The target is a SUKH-4 family immunity protein from Actinomycetes.

Target sequence: MESDDAIERALTPLRPITYAKIPVEGRWRKPPFPDHLLDGRTVAVVCEDSGISLLGVDRDGGEVLIVGADEGPRPVNRSAALLVACAEVFRKARREAKRAEDDDEELEAIAARTLAAFAEIDPHAVRDENQVWSVAAEELGYGL

Starting minibinder sequence: GFDEMIEYVKEELKDPNLDEAELKVLLEMAKFLLRYFHKRLLLGIGDAEDNEEKIQIARELLDRIKEMIREARERERRRRRR

Every structure here is computed, and every statement about binding rests on a prediction, not a measurement.

## Variant 1

The paired swap p.Arg59Asn/p.Leu62Val makes a far poorer predicted binder than the starting design. In the binder's third helix, Arg59 forms salt bridges with target Glu129 and Glu138 and hydrogen-bonds to Asn130, while Leu62 rests against target Tyr142. Both replacements are shorter, and asparagine has no charge to offer the glutamates. The variant cannot be placed reliably on the target, and the swaps' effects cannot be separated.

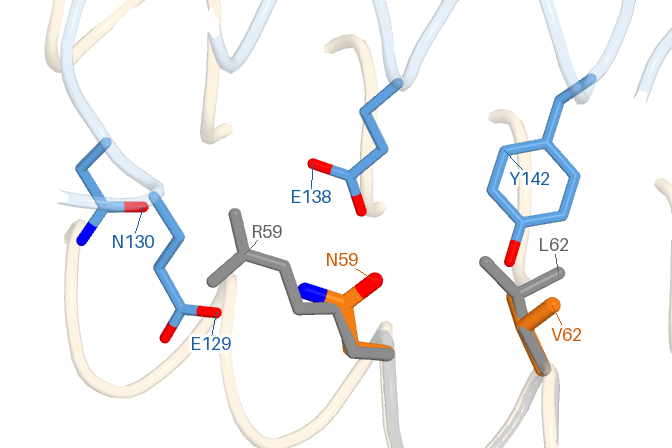
Binder p.Arg59Asn/p.Leu62Val overlaid on the earlier pose near target Glu129, Glu138 and Tyr142, with old side chains gray, new ones orange and target residues blue. Each close-up shows one of several predicted models, with close polar atoms joined by dashes; the description keeps to bonds found in a majority of the models.

## Variant 2

With p.Leu34Asn/p.Leu43Lys, predicted binding diminishes sharply. Both leucines belong to the binder's second helix, where Leu34 lies against target Glu138 and Tyr142, and Leu43 against Glu25 and Ile52. No dependable pose emerges for the variant. Putting polar groups in place of these nonpolar contacts is a plausible cause, though either swap could be responsible.

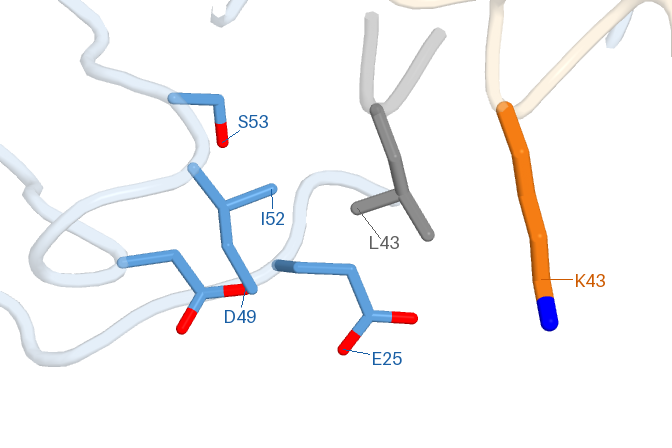
Binder p.Leu43Lys, superposed on the earlier pose, with target Glu25, Ile52 and Ser53.

## Variant 3

The swap p.Leu62Trp is predicted to diminish binding greatly. Tryptophan still touches target Tyr142, as leucine does. Elsewhere, binder Leu34 loses contact with target Glu138, and binder Lys66 gains a salt bridge to target Asp104. The bulky ring may fit this spot badly, but these modest contact changes do not explain so large a drop.

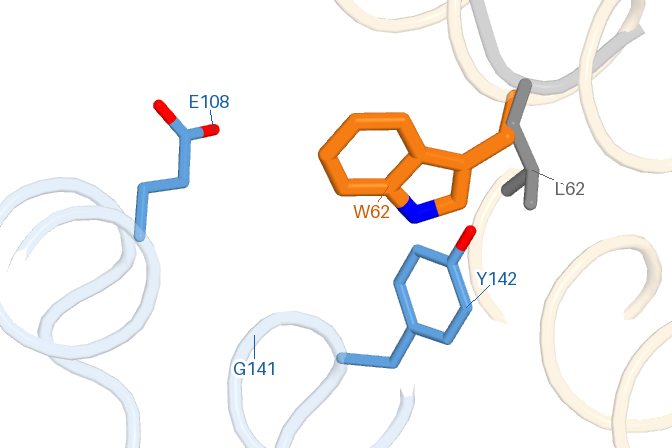
Binder p.Leu62Trp beside target Glu108, Gly141 and Tyr142.

## Variant 4

On its own, p.Arg59Ser gives a much poorer predicted binder. Serine is too short and lacks the charge to reproduce arginine's links to target Glu129, Asn130 and Glu138, and the model finds no convincing placement. This isolated swap suggests that the long, positive side chain anchors the third helix to an acidic patch.

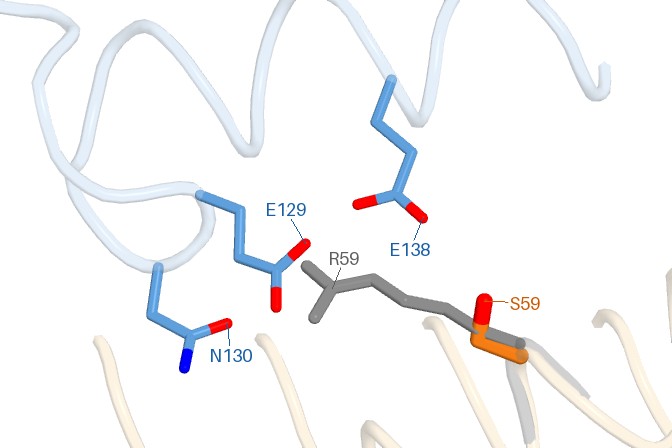
Binder p.Arg59Ser laid over the earlier pose, with target Glu129, Asn130 and Glu138.

## Variant 5

Predicted binding also falls steeply with p.Gly46Asn/p.Arg59Ser. Binder Gly46 sits in a loop and has no lasting contact with the target. The pose is again uncertain, and since the serine swap does the same alone, little can be learned about the asparagine. The starting design remains the running best.

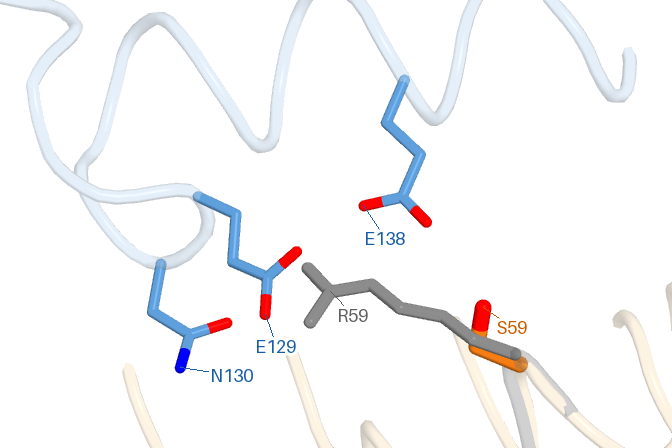
The p.Arg59Ser swap of this variant, set on the earlier pose near target Glu129, Asn130 and Glu138.

## Variant 6

The swap p.Lys66Phe yields a far better predicted binder and becomes the running best. Lysine at this third-helix position forms a salt bridge with target Glu108. Phenylalanine instead nestles against target Asp102, Asp104, Leu107 and Tyr142. Despite the acidic surroundings, covering the leucine and tyrosine with a ring appears to be worth more than the charge pair.

The second helix adjusts too. Binder Lys24 pairs with target Asp102, which also has the like-charged binder Glu20 nearby. Binder Lys31 leaves target Tyr142 and hydrogen-bonds to the backbone of Gly143.

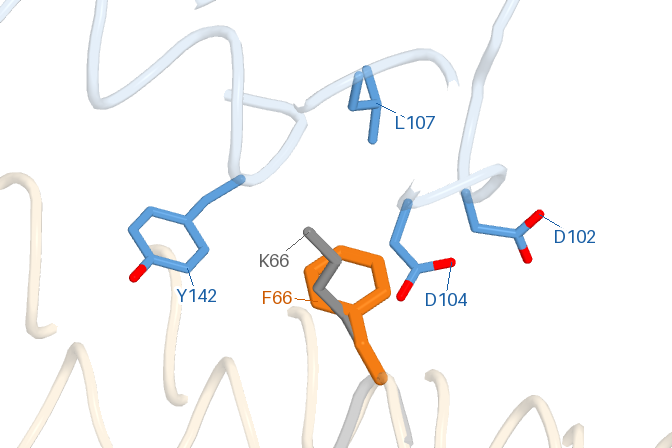
Binder p.Lys66Phe among target Asp102, Asp104, Leu107 and Tyr142, with the old binder overlaid on the new pose.

## Variant 7

Against the new running best, p.Glu20Tyr/p.Leu43Lys is a poorer predicted binder. The pose changes, with second-helix Tyr20 hydrogen-bonding to target Glu139 and touching Tyr142 and Leu144, where Glu20 had sat near Asp102. Lys43 keeps none of leucine's packing against target Ser53, Ile66 and Gly68. That loss may outweigh relief of the charge repulsion, but neither swap is tested alone.

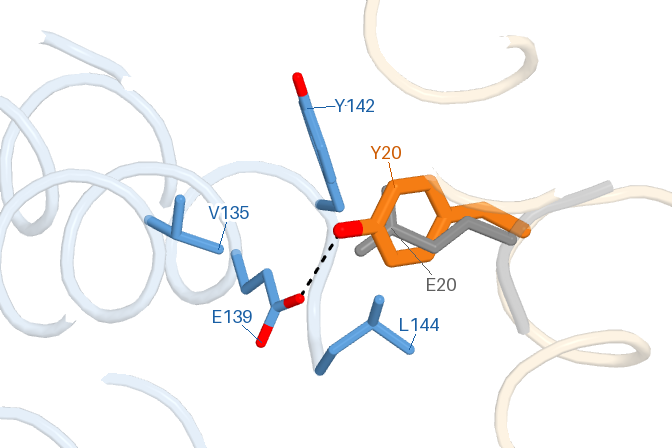
Binder p.Glu20Tyr near target Glu139, Tyr142 and Leu144, with the old binder superposed on the new pose.

## Variant 8

Together, p.Leu42Phe/p.Asp63Ala are predicted to diminish binding severely. In the second helix, Phe42 keeps leucine's contacts with target Gln131 and Val132 and adds Val135, but the backbone hydrogen bond to Arg74 disappears. In the third helix, alanine cannot make Asp63's hydrogen bond to target Tyr142. Binder Lys24 and Lys31 also lose their bonds to target Asp102 and Gly143. The added packing apparently fails to repay these polar losses.

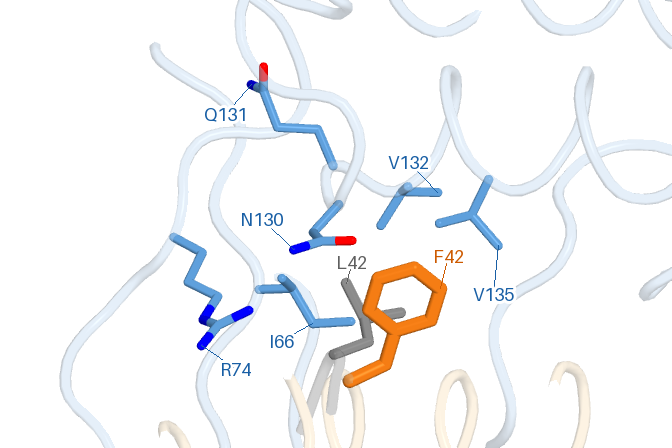
Binder p.Leu42Phe with target Arg74, Gln131, Val132 and Val135.

## Variant 9

A poorer predicted binder results from p.Arg70Gln. Binder Arg70, farther along the third helix, forms a salt bridge with target Asp104, whereas neutral glutamine finds no steady partner. Binder Lys24 also parts from target Asp102, and binder Lys31 moves from target Gly143 to Tyr142. The arginine's charge probably helps secure this end of the interface.

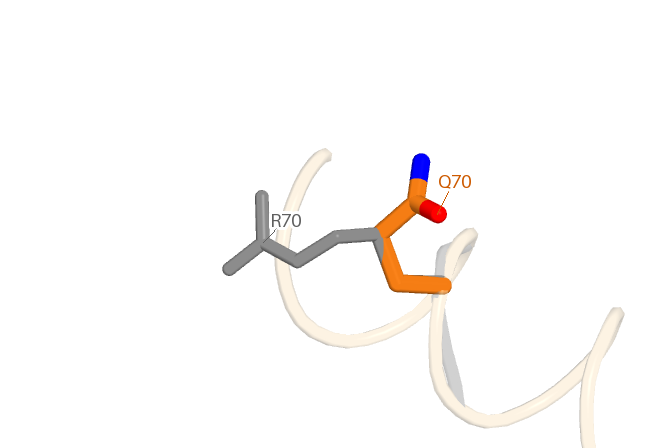
Binder p.Arg70Gln, with the old binder laid over the new pose and no target residue near enough to draw.

## Variant 10

The swap p.Lys39Val diminishes predicted binding substantially. From the binder's second helix, Lys39 lies along target Glu25 and pairs with its charge. Short, nonpolar valine does neither. The pose shifts, and binder Lys24 and Lys31 lose their bonds to target Asp102 and Gly143, suggesting that this salt bridge helps position the whole helix.

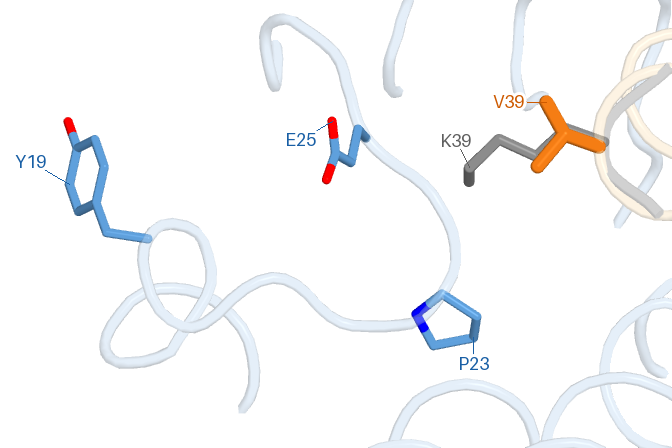
Binder p.Lys39Val near target Tyr19, Pro23 and Glu25.

## Variant 11

Predicted binding is essentially unchanged by p.Leu42Gly/p.Leu43Tyr, and the running best stays. Binder Gly42 gives up leucine's packing on target Gln131 and Val132 and only grazes Arg74. Binder Tyr43 keeps contact with target Ser53 and Ile66, reaches Glu25, and hydrogen-bonds to the backbones of Glu25 and Ala69. Gains at one position may offset losses at the other, though the pair cannot establish that.

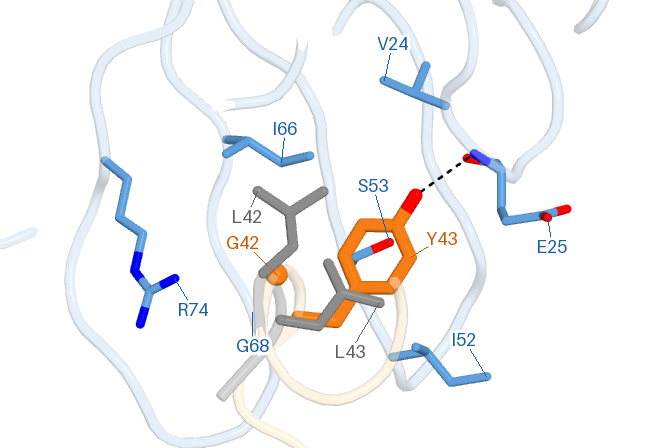
Binder p.Leu42Gly/p.Leu43Tyr with target Glu25, Ser53, Ile66 and Arg74.

## Variant 12

With p.Gly44Gln, the design is a far poorer predicted binder. Gly44 lies in the loop after the binder's second helix and just brushes target Asp70, Glu71 and Arg74. The variant has no trustworthy pose. Such light contacts explain little, but the loop may need glycine's backbone freedom or lack room for a side chain.

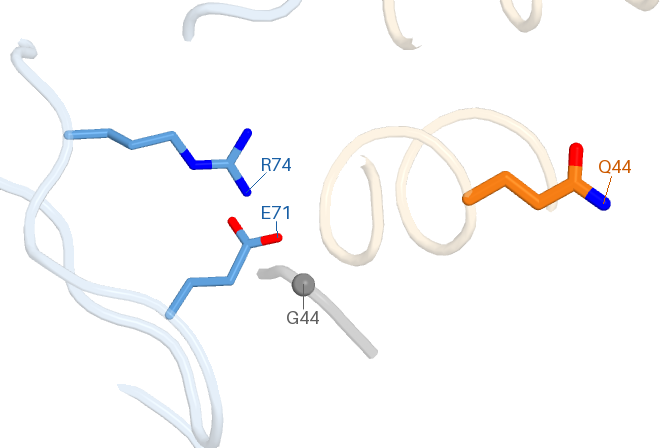
Binder p.Gly44Gln placed on the earlier pose beside target Glu71 and Arg74.

## Variant 13

The combination p.Val9Ile/p.Phe66Arg is predicted to diminish binding heavily. Position 9, in the binder's first helix, stays clear of the target with either residue. Arg66 forms a salt bridge with target Asp104, hydrogen-bonds to the Gly141 backbone and still touches Tyr142, but it loses Leu107 and Asp102, and the pose shifts. Removing the ring is the likelier cause, consistent with the advantage of phenylalanine over lysine.

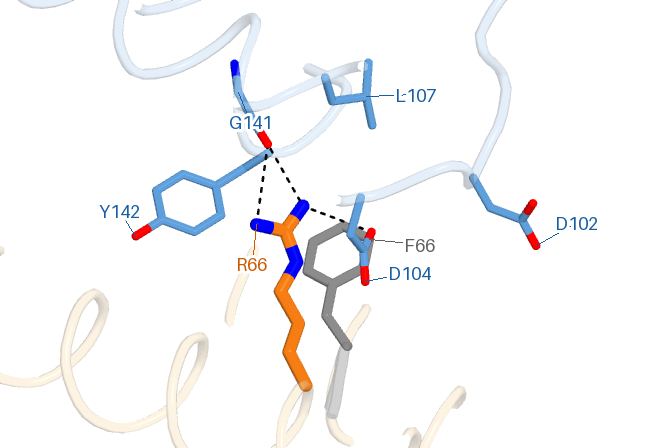
Binder p.Phe66Arg with target Asp102, Asp104, Leu107, Gly141 and Tyr142.

## Variant 14

The pair p.Phe2Pro/p.Arg35His is predicted to boost binding, and both swaps enter the running best. Neither residue at binder position 2, in the first helix, makes steady target contact. In the second helix, Arg35 forms a salt bridge with target Glu139 and touches Leu144. His35 keeps Leu144, packs against Glu139 and hydrogen-bonds to both Glu139 and Tyr19. The compact polar ring may fit better here, although a contribution from proline cannot be excluded.

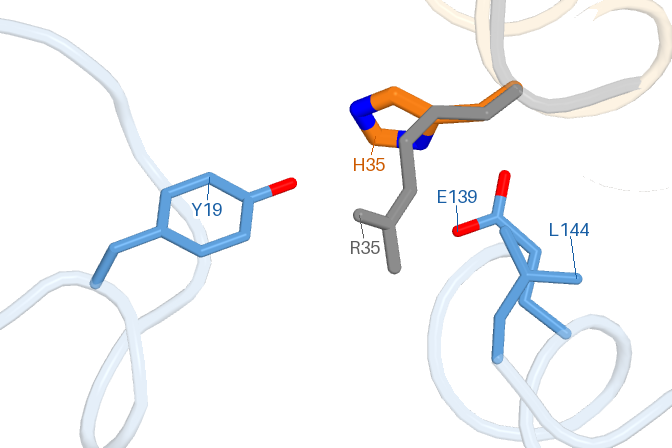
Binder p.Arg35His with target Tyr19, Glu139 and Leu144.

## Variant 15

Relative to this running best, p.Leu62Trp/p.Phe66Arg is a much poorer predicted binder. Trp62 retains the contact with target Tyr142. Arg66 pairs with target Asp104 and Glu108 but abandons Asp102, Leu107 and Tyr142, and binder Lys31 loses target Gly143. Both swaps have appeared in weaker variants, so both may contribute. Salt bridges again seem a poor substitute for the phenylalanine's packing.

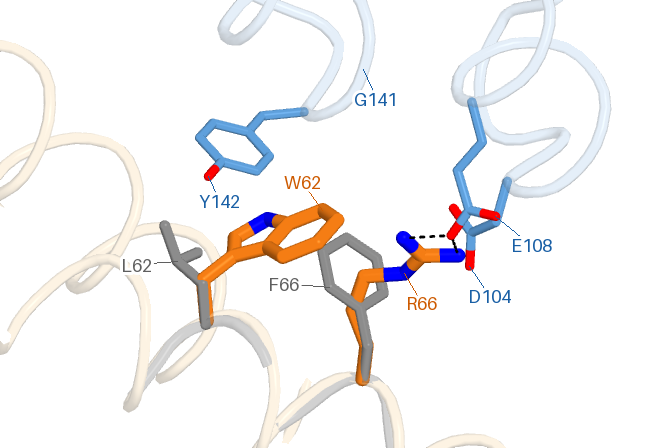
Binder p.Leu62Trp/p.Phe66Arg near target Asp104, Glu108 and Tyr142, with the old binder overlaid on the new pose.

## Variant 16

Introducing p.Asp63Gln sharply diminishes predicted binding. Binder Asp63 hydrogen-bonds to target Tyr142, while the longer, neutral glutamine makes no stable contact. The pose shifts, breaking the bonds from binder Lys24 and Lys31 to target Asp102 and Gly143. As with the earlier variant carrying alanine, the result suggests that this short, charged acceptor helps hold the binder in place.

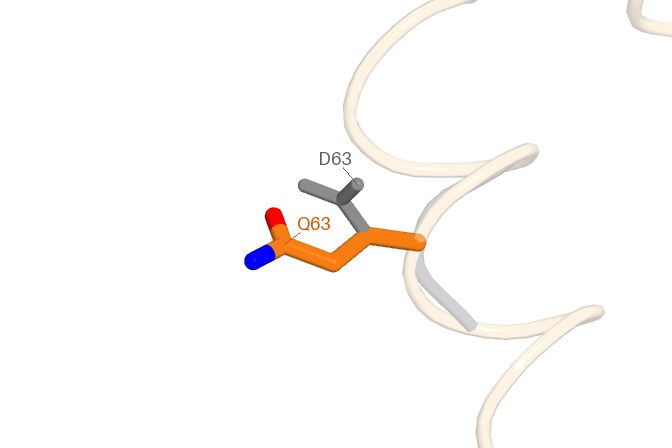
Binder p.Asp63Gln, with the old binder superposed on the new pose and no target residue within drawing range.

## Variant 17

The charge reversal p.Lys31Glu produces a far poorer predicted binder. Second-helix Lys31 hydrogen-bonds to the backbone of target Gly143 and lies against Gly143 and Leu144, at the end of the target chain. Glutamate cannot donate that bond and may be repelled by the acidic surface. The variant's position on the target is left unresolved.

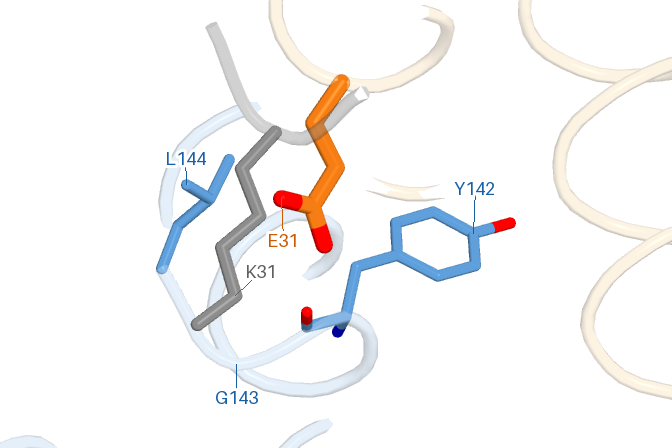
Binder p.Lys31Glu with target Tyr142, Gly143 and Leu144.

## Variant 18

The swap p.Arg70Glu is predicted to diminish binding. Binder Glu70 loses arginine's salt bridge to target Asp104 and gains no replacement. Binder Arg59 picks up target Glu129, but the backbone bonds from binder Leu41 and Leu42 to target Arg74 disappear. Since neutral glutamine also does worse here, the missing positive charge is a simpler explanation than repulsion.

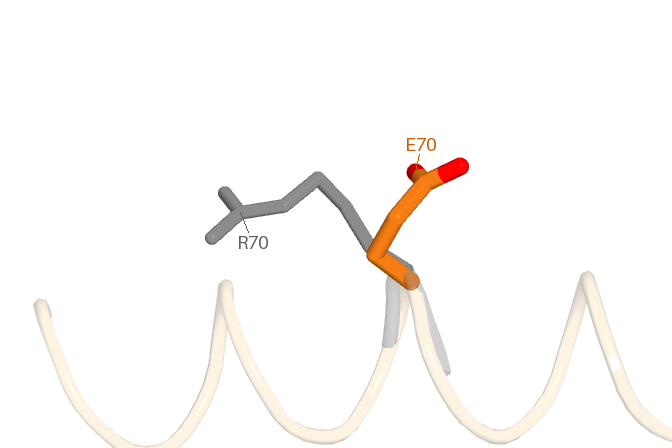
Binder p.Arg70Glu, with the old binder set on the new pose and no target residue close enough to show.

## What the predictions favor

The overall best is variant 14, carrying p.Phe2Pro/p.Arg35His/p.Lys66Phe. It has a confidently modelled interface and is a far better predicted binder than the starting design.

Final sequence: GPDEMIEYVKEELKDPNLDEAELKVLLEMAKFLLHYFHKRLLLGIGDAEDNEEKIQIARELLDRIFEMIREARERERRRRRR

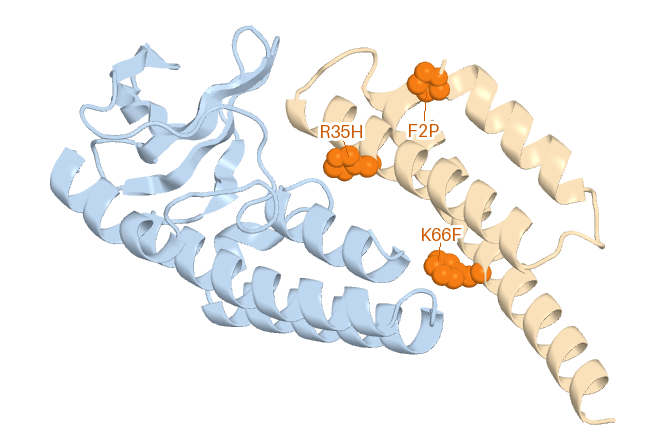
The final complex, with the target pale blue, the binder pale orange and side chains that differ from the start shown as orange spheres.

The predictions favor a binder whose second and third helices surround target Tyr142. Binder Leu34, Arg59, Leu62 and Phe66 pack against it, and Asp63 hydrogen-bonds to it. Position 66 does best with a nonpolar ring that also reaches target Leu107, position 62 prefers leucine to tryptophan, and position 63 prefers aspartate.

Around this center, the acidic target favors long, positive binder side chains: Lys39 for target Glu25, Arg59 for Glu138 and Arg70 for Asp104, with Lys31 bonding to the target's Gly143 backbone. Binder Lys24 and Arg73 pair with target Asp102, and binder His38 hydrogen-bonds to target Glu138 and Glu139, though these three positions are untested. Histidine appears to suit position 35, with evidence only from a paired swap.

At the end of the second helix, binder Leu42 and Leu43 cover target Ile66 and its surroundings, though glycine and tyrosine together serve about as well. The predictions argue against lysine or arginine at binder position 66 and, less directly, lysine at 43. They also disfavor replacing loop Gly44 with glutamine and removing the positive charge at 31, 39, 59 or 70.